The target is the putative sporulation transcription regulator WhiA from Actinomycetes, possibly just one domain of it, and the binder is an antibody Fv.

Target sequence: MQRALEILGDDVPDHLRVAGDLRMAHKQASLEELGALAQPPMTKDAVAGRIRRLLAMADKRAGELGVPDTEAVISADLLDD

Starting design: VH: QVQLVQSGAEVKKPGSSVKVSCKASGGILSRLVISWVRQAPGQGLEWMGWIISSLDKTNYAQKFQGRVIITADESSNTAYMELNSLKSEDTAVYYCAKLKRDTDSDEPSTFQMILDIWGQGTMVTVSS VL: DIVLTQTPLSLPVSLGDQASISCRSSQSLLDSDGDNYLHWYLQKPGQSPKLLIYKASNRESGVPDRFSGSGSGTDFTLKISRVEAEDLGVYFCSQSISWSSITFGAGTKLELK

The predicted pose of the binder on its target:
Amino acid sequence: MQRALEILGDDVPDHLRVAGDLRMAHKQASLEELGALAQPPMTKDAVAGRIRRLLAMADKRAGELGVPDTEAVISADLLDD
Amino acid sequence: QVQLVQSGAEVKKPGSSVKVSCKASGGILSRLVISWVRQAPGQGLEWMGWIISSLDKTNYAQKFQGRVIITADESSNTAYMELNSLKSEDTAVYYCAKLKRDTDSDEPSTFQMILDIWGQGTMVTVSS
Amino acid sequence: DIVLTQTPLSLPVSLGDQASISCRSSQSLLDSDGDNYLHWYLQKPGQSPKLLIYKASNRESGVPDRFSGSGSGTDFTLKISRVEAEDLGVYFCSQSISWSSITFGAGTKLELK
Repeated sequence: MQRALEILGDDVPDHLRVAGDLRMAHKQASLEELGALAQPPMTKDAVAGRIRRLLAMADKRAGELGVPDTEAVISADLLDD
Repeated sequence: QVQLVQSGAEVKKPGSSVKVSCKASGGILSRLVISWVRQAPGQGLEWMGWIISSLDKTNYAQKFQGRVIITADESSNTAYMELNSLKSEDTAVYYCAKLKRDTDSDEPSTFQMILDIWGQGTMVTVSS
Repeated sequence: DIVLTQTPLSLPVSLGDQASISCRSSQSLLDSDGDNYLHWYLQKPGQSPKLLIYKASNRESGVPDRFSGSGSGTDFTLKISRVEAEDLGVYFCSQSISWSSITFGAGTKLELK
């Protein structure tokens, strides 16, 4: 997640940025725990979808810029219970 | 709302260098893409380059390659453009501007240089 | 480099007139994603440029609906349905289809007769 936020900065929809920031604040949380921590609360599937979109945006941007993408780092961003 | 506040006007001699600052107010520079654009008196706009400070990534227009250096200082939330070996034709207003956020879609989008917020401009006069 | 040719270079108007400004590109600005990477900026006297229209036809937030952009590929138009005093200044088109080679048109000065 940190790499994705470095690549995109503010160039991302707010609701996706919020999901990324939430994961950064709770690196060890399961997706269900993460959804419960959101304001308003959301399902694990909803938060997982936002995280996947954020990572996909970042990886497309990284390819365009010729920089390492999010897959260059081992990540628990989509950690499930 | 992000605002870009630039350093004051400068008068320089040919062969010298100028370094213009661009402070991001109400935002975090490491989350922005900053472009530099100049405008000679009574002339059009000319893109010089951009920086993504979080990635330590710069890109320069071919015309300025080798003369322009774009940097950022995240601790002061300030971007810089340095232009070396100044000539009288470098007399211009120098603008910094930030990349527009893509807030309209969840789909991965192509990187685009759309500049939505501009600094007030810095006049640089090169004369003997 | 992609050359943008604006016509006219000067457009004298009366307040309330319709105004139309053309931008022609030496290469297609239509990307494979279906978007045209042509943008319009207004620079009022003594001010920095301001974004009006992005991707040919999208109005930036706070831009009045009397401004409209159209066109695709190589030919683009900015229209002002009823010119107001605050609309006076220089209009620039810009292309970003190659983010490593951004270019601008020479500008069109919208001024009172």

The site spans two stretches of helix and loop on the target. One, from Arg3 to Arg17, includes the acidic residues Glu6, Asp10, Asp11 and Asp14. The other, from Arg53 to Val67, mixes charged side chains with nonpolar ones such as Met57 and Leu65. All structures and binding outcomes here are a model's predictions, and none has been measured.

Numbering is sequential along each chain and follows no antibody scheme. Binder residues carry VH or VL, and unprefixed residues belong to the target. At the start, CDR-H1 lies by Gly9 and Asp10, CDR-H2 meets Glu6, Ile7 and Leu65, CDR-H3 reaches both stretches, and CDR-L3 touches Leu65. Each candidate is made from the best design so far, the parent, and compared with it.

The first candidate combines VH S54D and VH D106Y and is predicted to impair binding severely. In the parent, VH Ser54 in CDR-H2 rests against Glu6 and hydrogen-bonds to its backbone, while VH Asp106 in CDR-H3 hydrogen-bonds to His15. The candidate has no reliable pose. An aspartate beside Glu6 could be repelled and a tyrosine could crowd His15, but the two effects cannot be separated.

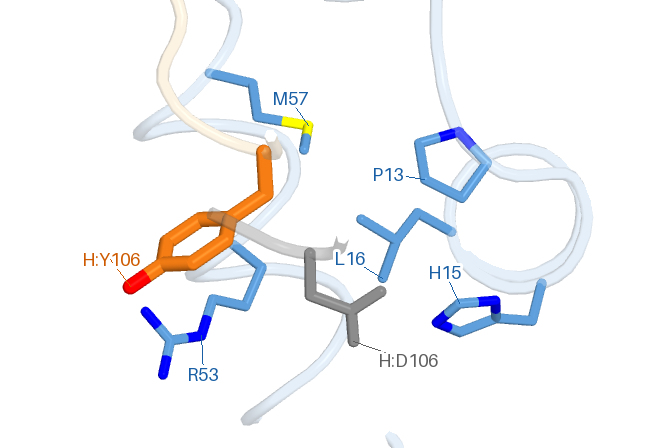
VH D106Y, laid onto the parent's pose near Pro13, His15, Leu16, Arg53 and Met57, with the old side chain gray, the new one orange and target residues blue. Dashes in these pictures mark polar contacts in a single prediction; a bond that most other predictions lack is treated as absent in the text.

With VH R31Q and VH L32V in CDR-H1, the design is expected to be a weaker binder. VH Arg31 lies against Gly9, Asp10 and the like-charged Arg17, and forms a backbone hydrogen bond with Asp10. VH Leu32 only grazes Asp10. The model cannot place this candidate confidently, so it is only an inference that losing the arginine costs more than relieving the repulsion gains.

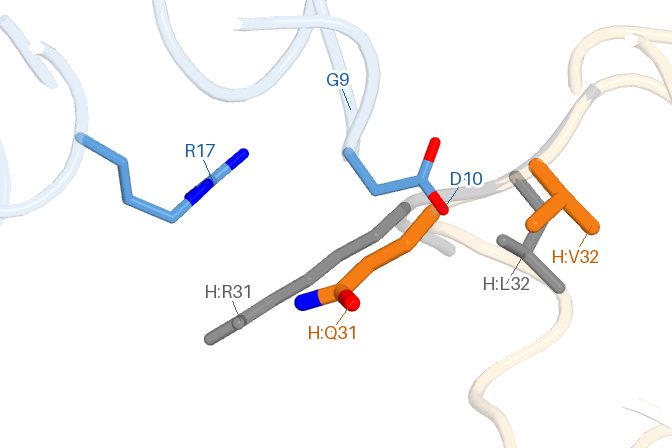
VH R31Q and VH L32V with Gly9, Asp10 and Arg17.

VH R101L, on its own, is predicted to be very damaging. This CDR-H3 arginine hydrogen-bonds to the backbones of Asp10 and Val12, packs against Asp10 and forms a salt bridge with Asp14. Leucine has neither the charge nor the side-chain donors for those bonds, and no dependable pose remains. The arginine appears to anchor the binder on the acidic loop.

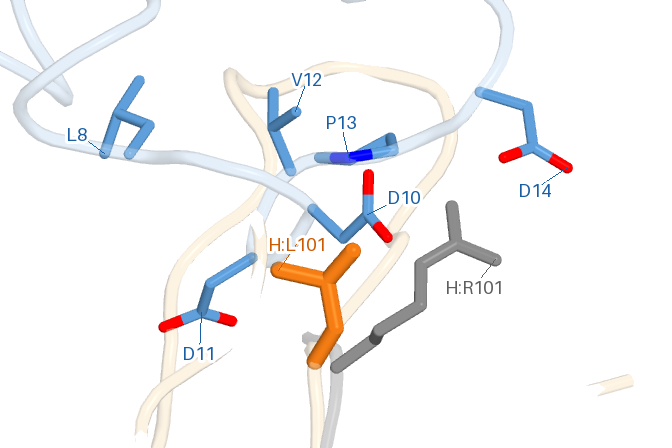
VH R101L, laid onto the parent's pose beside Asp10, Asp11, Val12 and Asp14.

The CDR-H3 pair VH D102N and VH S109V is predicted to be tolerated, with essentially no change. VH Asn102 keeps the backbone hydrogen bond to Asp11 and adds packing against Asp11 and Pro13. VH Val109, like the serine, only brushes Lys60, Arg61 and Glu64. The extra packing brings no net gain, and the starting design remains the parent.

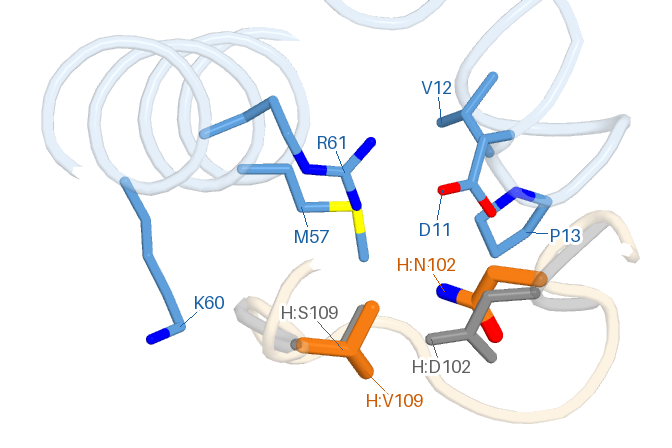
VH D102N and VH S109V with Asp11, Pro13, Lys60 and Arg61.

VH S54N, VH K57V and VH S105F together make the design far less likely to bind, by the model. They alter the serine bonded to Glu6, a CDR-H2 lysine that hydrogen-bonds to the backbone of Leu65, and a CDR-H3 serine at the fringe of Pro13 and Met57. Valine cannot supply the lysine's side-chain bond, but without a trustworthy pose no one replacement can be blamed.

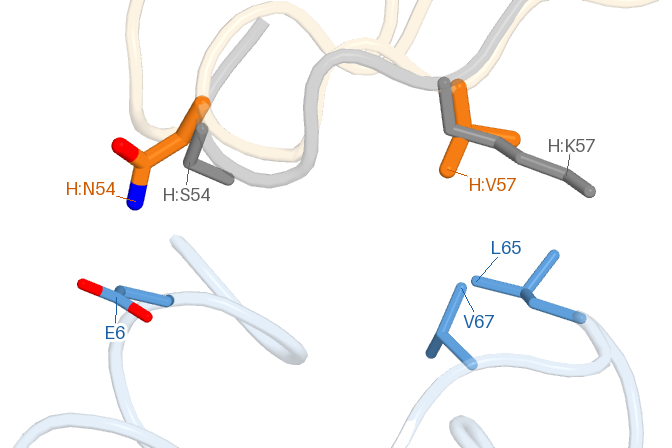
VH S54N and VH K57V, laid onto the parent's pose near Glu6, Leu65 and Val67.

For VH L55F, the modelled interface deteriorates sharply. VH Leu55 in CDR-H2 nestles against Glu6 and Ile7, whereas the phenylalanine candidate finds no settled position. Both side chains are hydrophobic, so shape is the likely problem: a broad, rigid ring may not fit where leucine does.

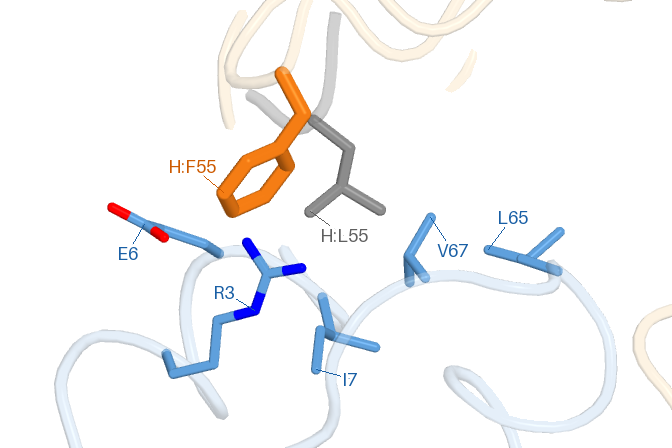
VH L55F, laid onto the parent's pose among Arg3, Glu6, Ile7, Leu65 and Val67.

VH V33T leaves predicted binding about the same. Neither valine nor the similarly sized threonine makes lasting contact with the target from this CDR-H1 position, which probably explains the indifference. The replacement is not kept.

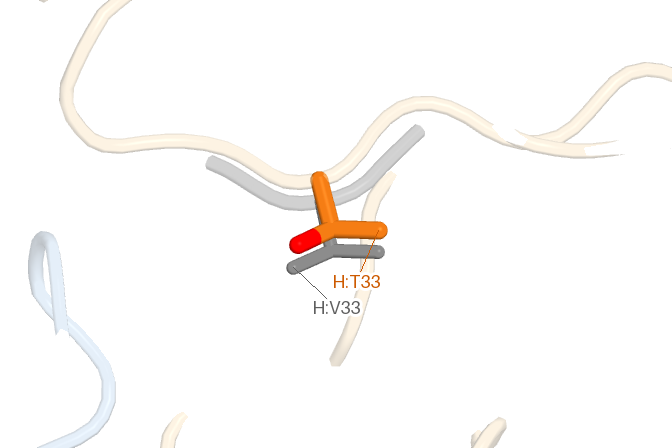
VH V33T, with no target residue near enough to be drawn.

The candidate with VH L32I, VH D102N and VH T103I is predicted to improve binding. VH Ile32 still only skims Asp10, and VH Asn102 retains the backbone bond to Asp11. In CDR-H3, VH Thr103 hardly reaches Val12 and Pro13, but isoleucine packs against Pro13, and VH Asp106 gains contact with Leu16. A nonpolar side chain on the proline ring is a plausible source of the gain, although nothing isolates it. All three replacements pass into the new parent.

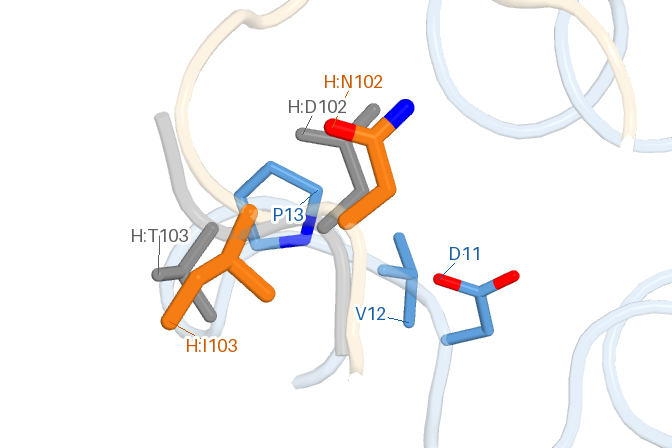
VH D102N and VH T103I with Asp11, Val12 and Pro13.

Combining VH N102L, VH D106G and VH F111R is predicted to impair binding greatly. Besides changing the residue bonded to Asp11, this removes the side chain that meets His15 and Leu16. It also replaces VH Phe111 of CDR-H3, which packs against Arg61 and Leu65 and bonds to Glu64 through its backbone. An arginine there might be repelled by Arg61, but the pose is too uncertain to show it.

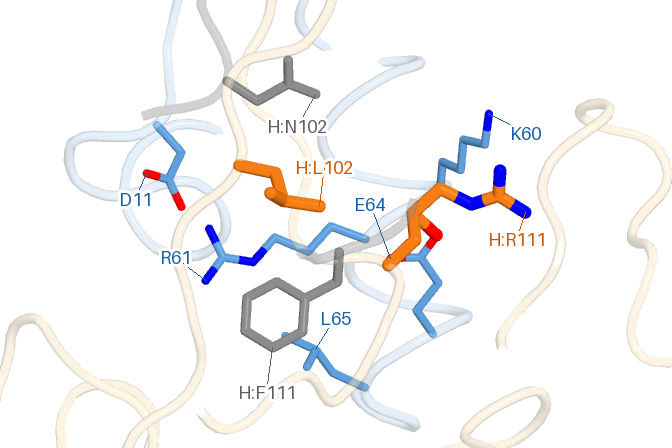
VH F111R and VH N102L with Asp11, Arg61, Glu64 and Leu65.

A much weaker binder is expected from VH S54R, VH K57W and VH D106V. All three parent residues make hydrogen bonds, to Glu6, Leu65 and His15 respectively, and no convincing pose forms without them. The added bulk in CDR-H2 or the loss of a polar partner for His15 could each contribute.

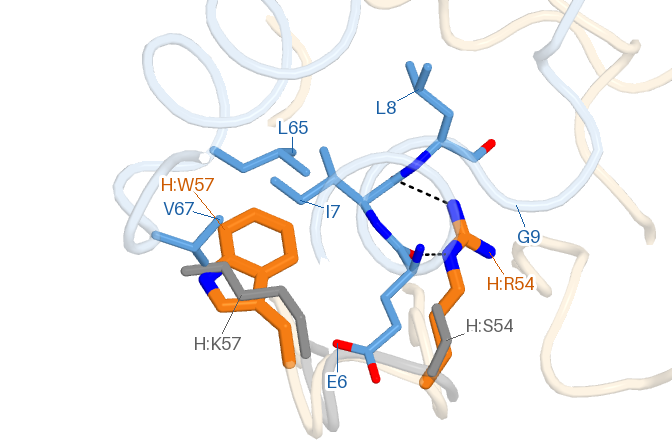
VH S54R and VH K57W with Glu6, Ile7, Leu65 and Val67.

VH S54N, VH R101Y and VH S109G are jointly predicted to be highly damaging. The model again fails to settle on a pose. Tyrosine cannot reproduce the salt bridge from VH Arg101 to Asp14, which fits the leucine result. Changing the serine on Glu6, or loosening the loop with glycine near Arg61, may add to the loss.

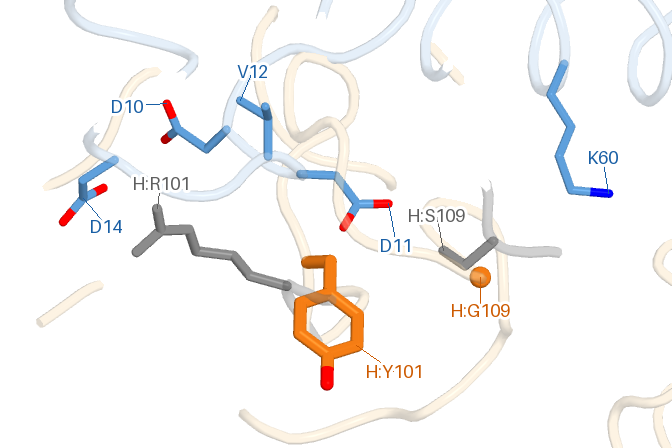
VH R101Y and VH S109G, laid onto the parent's pose near Asp10, Val12, Asp14 and Lys60.

With the single replacement VH L99K, the modelled interface improves. The leucine at the base of CDR-H3 has no steady contact with the target, while lysine reaches Asp11 and forms a salt bridge. VH Arg31 stops packing against Asp10, as does VH Ile52 against Leu65, but the new charge pair apparently outweighs both losses. This candidate becomes the parent.

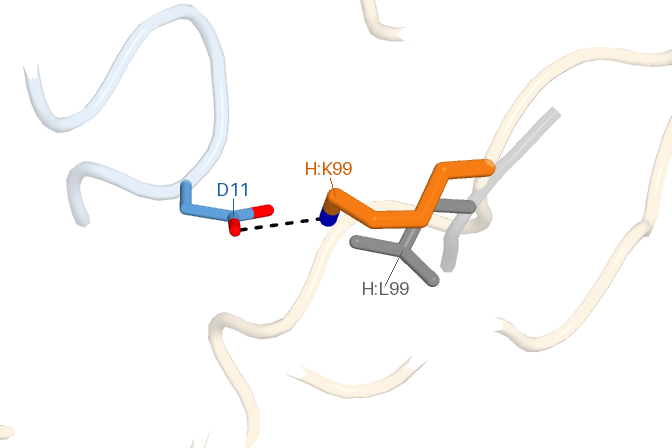
VH L99K with Asp11.

VH S109N with VL W99K is predicted to be advantageous. Where the serine scarcely meets the target, VH Asn109 hydrogen-bonds to Arg61. In CDR-L3, VL Trp99 packs against Leu65 and, in this parent, hydrogen-bonds to the backbone of Glu64. The lysine gives up both contacts and lies against Glu64, while VH Ile52 returns to Leu65. An amide suits the arginine and a positive charge suits the glutamate, so either could account for the gain. Both are carried forward.

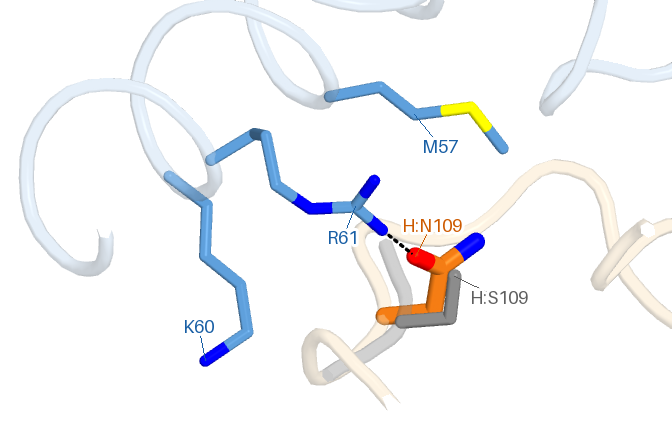
VH S109N with Met57, Lys60 and Arg61.

VH R31S and VH L55M leave the design less likely to bind, by the model. VH Ser31 keeps Gly9 and the backbone bond to Asp10, but loses both packing and repulsion at Arg17. VH Met55 still meets Glu6 and Ile7 and extends to Val67. These mixed contact changes do not clearly explain the decline.

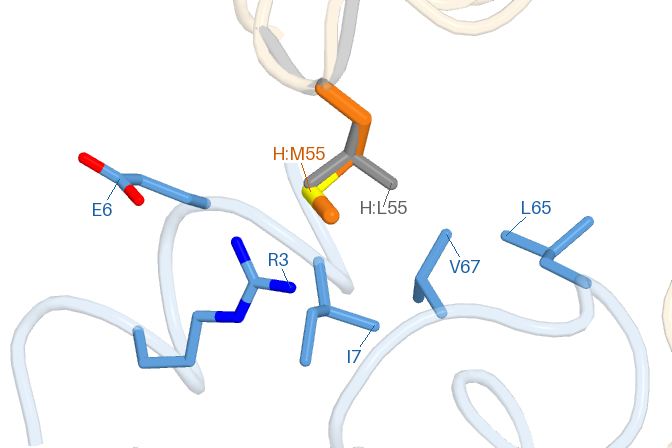
VH L55M with Arg3, Glu6, Ile7, Leu65 and Val67.

The pairing of VH N102K and VH F111L is predicted to impair binding substantially. The backbone bonds to Asp11 and Glu64 survive, but VH Leu111 lacks the ring's packing against Arg61 and Leu65. VH Ile103 slips off Val12, which it touches in the parent, and VH Pro108 leaves Met57 as VH Asn109 moves onto it. The lost ring is a likely cause, though the lysine, which forms no salt bridge, may share responsibility.

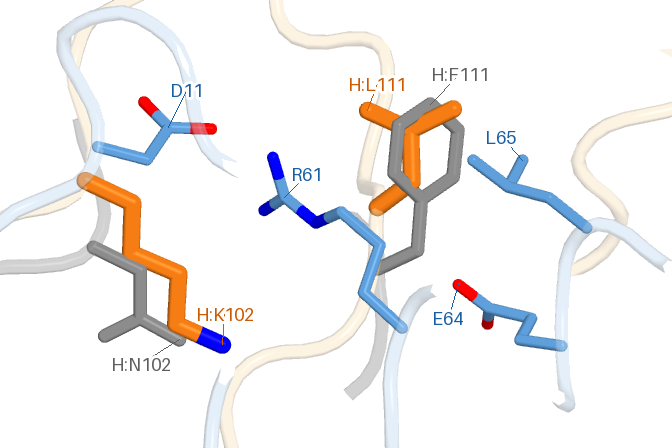
VH F111L and VH N102K with Asp11, Arg61, Glu64 and Leu65.

VH F111E alone is expected to give a far weaker binder. Glutamate makes only glancing contact with Glu64, losing the backbone bond and the packing against Arg61 and Leu65. This isolates the importance of VH Phe111. Since the arginine and leucine candidates also fare badly, the broad aromatic face probably matters, beyond simply avoiding a negative charge near Glu64.

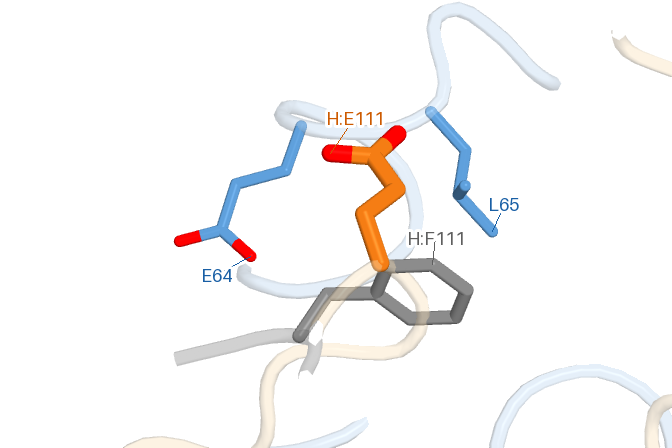
VH F111E with Glu64 and Leu65, the parent binder laid onto the new pose.

Under VH I32P and VH D106N, the modelled interface deteriorates markedly. In the current parent, VH Asp106 hydrogen-bonds to His15, packs against His15, Leu16 and Arg53, and forms a salt bridge with Arg53. The neutral asparagine merely grazes Arg53 and Met57. VH Pro32 stays at the edge of Asp10, but neighbouring VH Arg31 loses its backbone bond, perhaps because proline constrains the loop. VH Ile103 also leaves Val12, and VH Pro108 leaves Lys60. Either replacement could drive the loss.

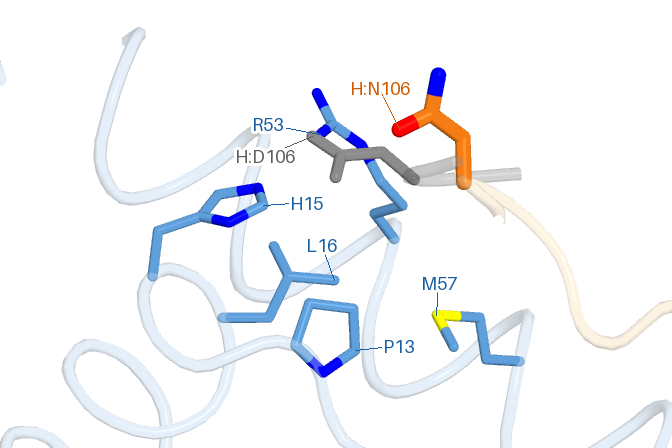
VH D106N with Pro13, His15, Leu16, Arg53 and Met57.

VH R31K, VH I103V and VH F111S together are predicted to be severely damaging. VH Lys31 keeps Gly9 and the backbone bond, and trades Arg17 for packing against Asp10, while VH Arg101 now sits near the like charge of Arg17. The shorter VH Val103 hardly reaches Val12 and Pro13, and VH Ser111 has no stable contact. Losing the phenylalanine could be enough, given the glutamate result, but the other two are not cleared.

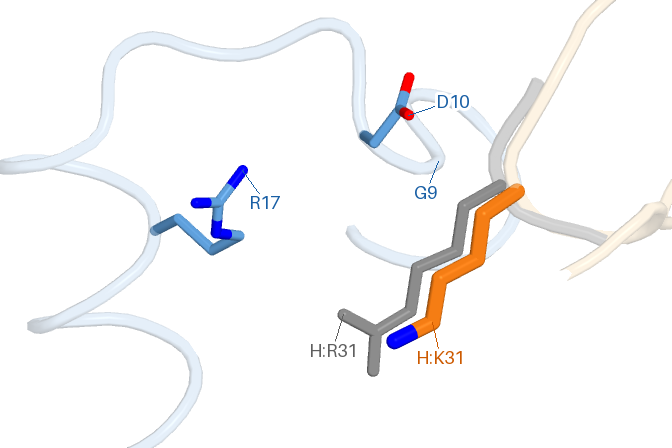
VH R31K with Gly9, Asp10 and Arg17.

The best design overall carries VH L32I, L99K, D102N, T103I and S109N, with VL W99K. It is predicted to bind far better than the starting design, although confidence in its modelled interface is only moderate.

Final design: VH: QVQLVQSGAEVKKPGSSVKVSCKASGGILSRIVISWVRQAPGQGLEWMGWIISSLDKTNYAQKFQGRVIITADESSNTAYMELNSLKSEDTAVYYCAKKKRNIDSDEPNTFQMILDIWGQGTMVTVSS VL: DIVLTQTPLSLPVSLGDQASISCRSSQSLLDSDGDNYLHWYLQKPGQSPKLLIYKASNRESGVPDRFSGSGSGTDFTLKISRVEAEDLGVYFCSQSISKSSITFGAGTKLELK

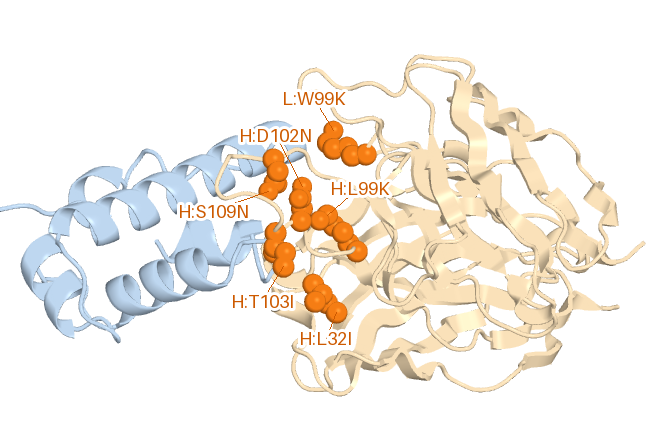
The whole final complex, with the target pale blue, the binder pale orange and the side chains that differ from the start as orange spheres.

The predictions favor a binder whose CDR-H3 holds both stretches of the site. The acidic loop calls for long, positive side chains: VH Arg101 for Asp14 and the backbones of Asp10 and Val12, and VH Lys99 for Asp11, even though that lysine ends up near Arg61. The patch at Arg61 and Leu65 calls for the aromatic ring of VH Phe111, and the edge at Glu6 and Ile7 suits the aliphatic VH Leu55. These four positions have support from single replacements.

Combined replacements suggest, less firmly, a sizeable nonpolar residue at VH 103 for Val12 and Pro13, aspartate at VH 106 for His15 and Arg53, asparagine at VH 109 for Arg61, and lysine at VL 99 beside Glu64. They also favor keeping VH Arg31, the small VH Ser54 and VH Lys57 with their hydrogen bonds to the target's backbone. VH Trp50 and VH Pro108 supply packing but are untested. The changes to avoid, by the model, are removing the charge at VH 101, putting a smaller or charged residue at VH 111, introducing phenylalanine at VH 55, and altering several hydrogen-bonding residues at once.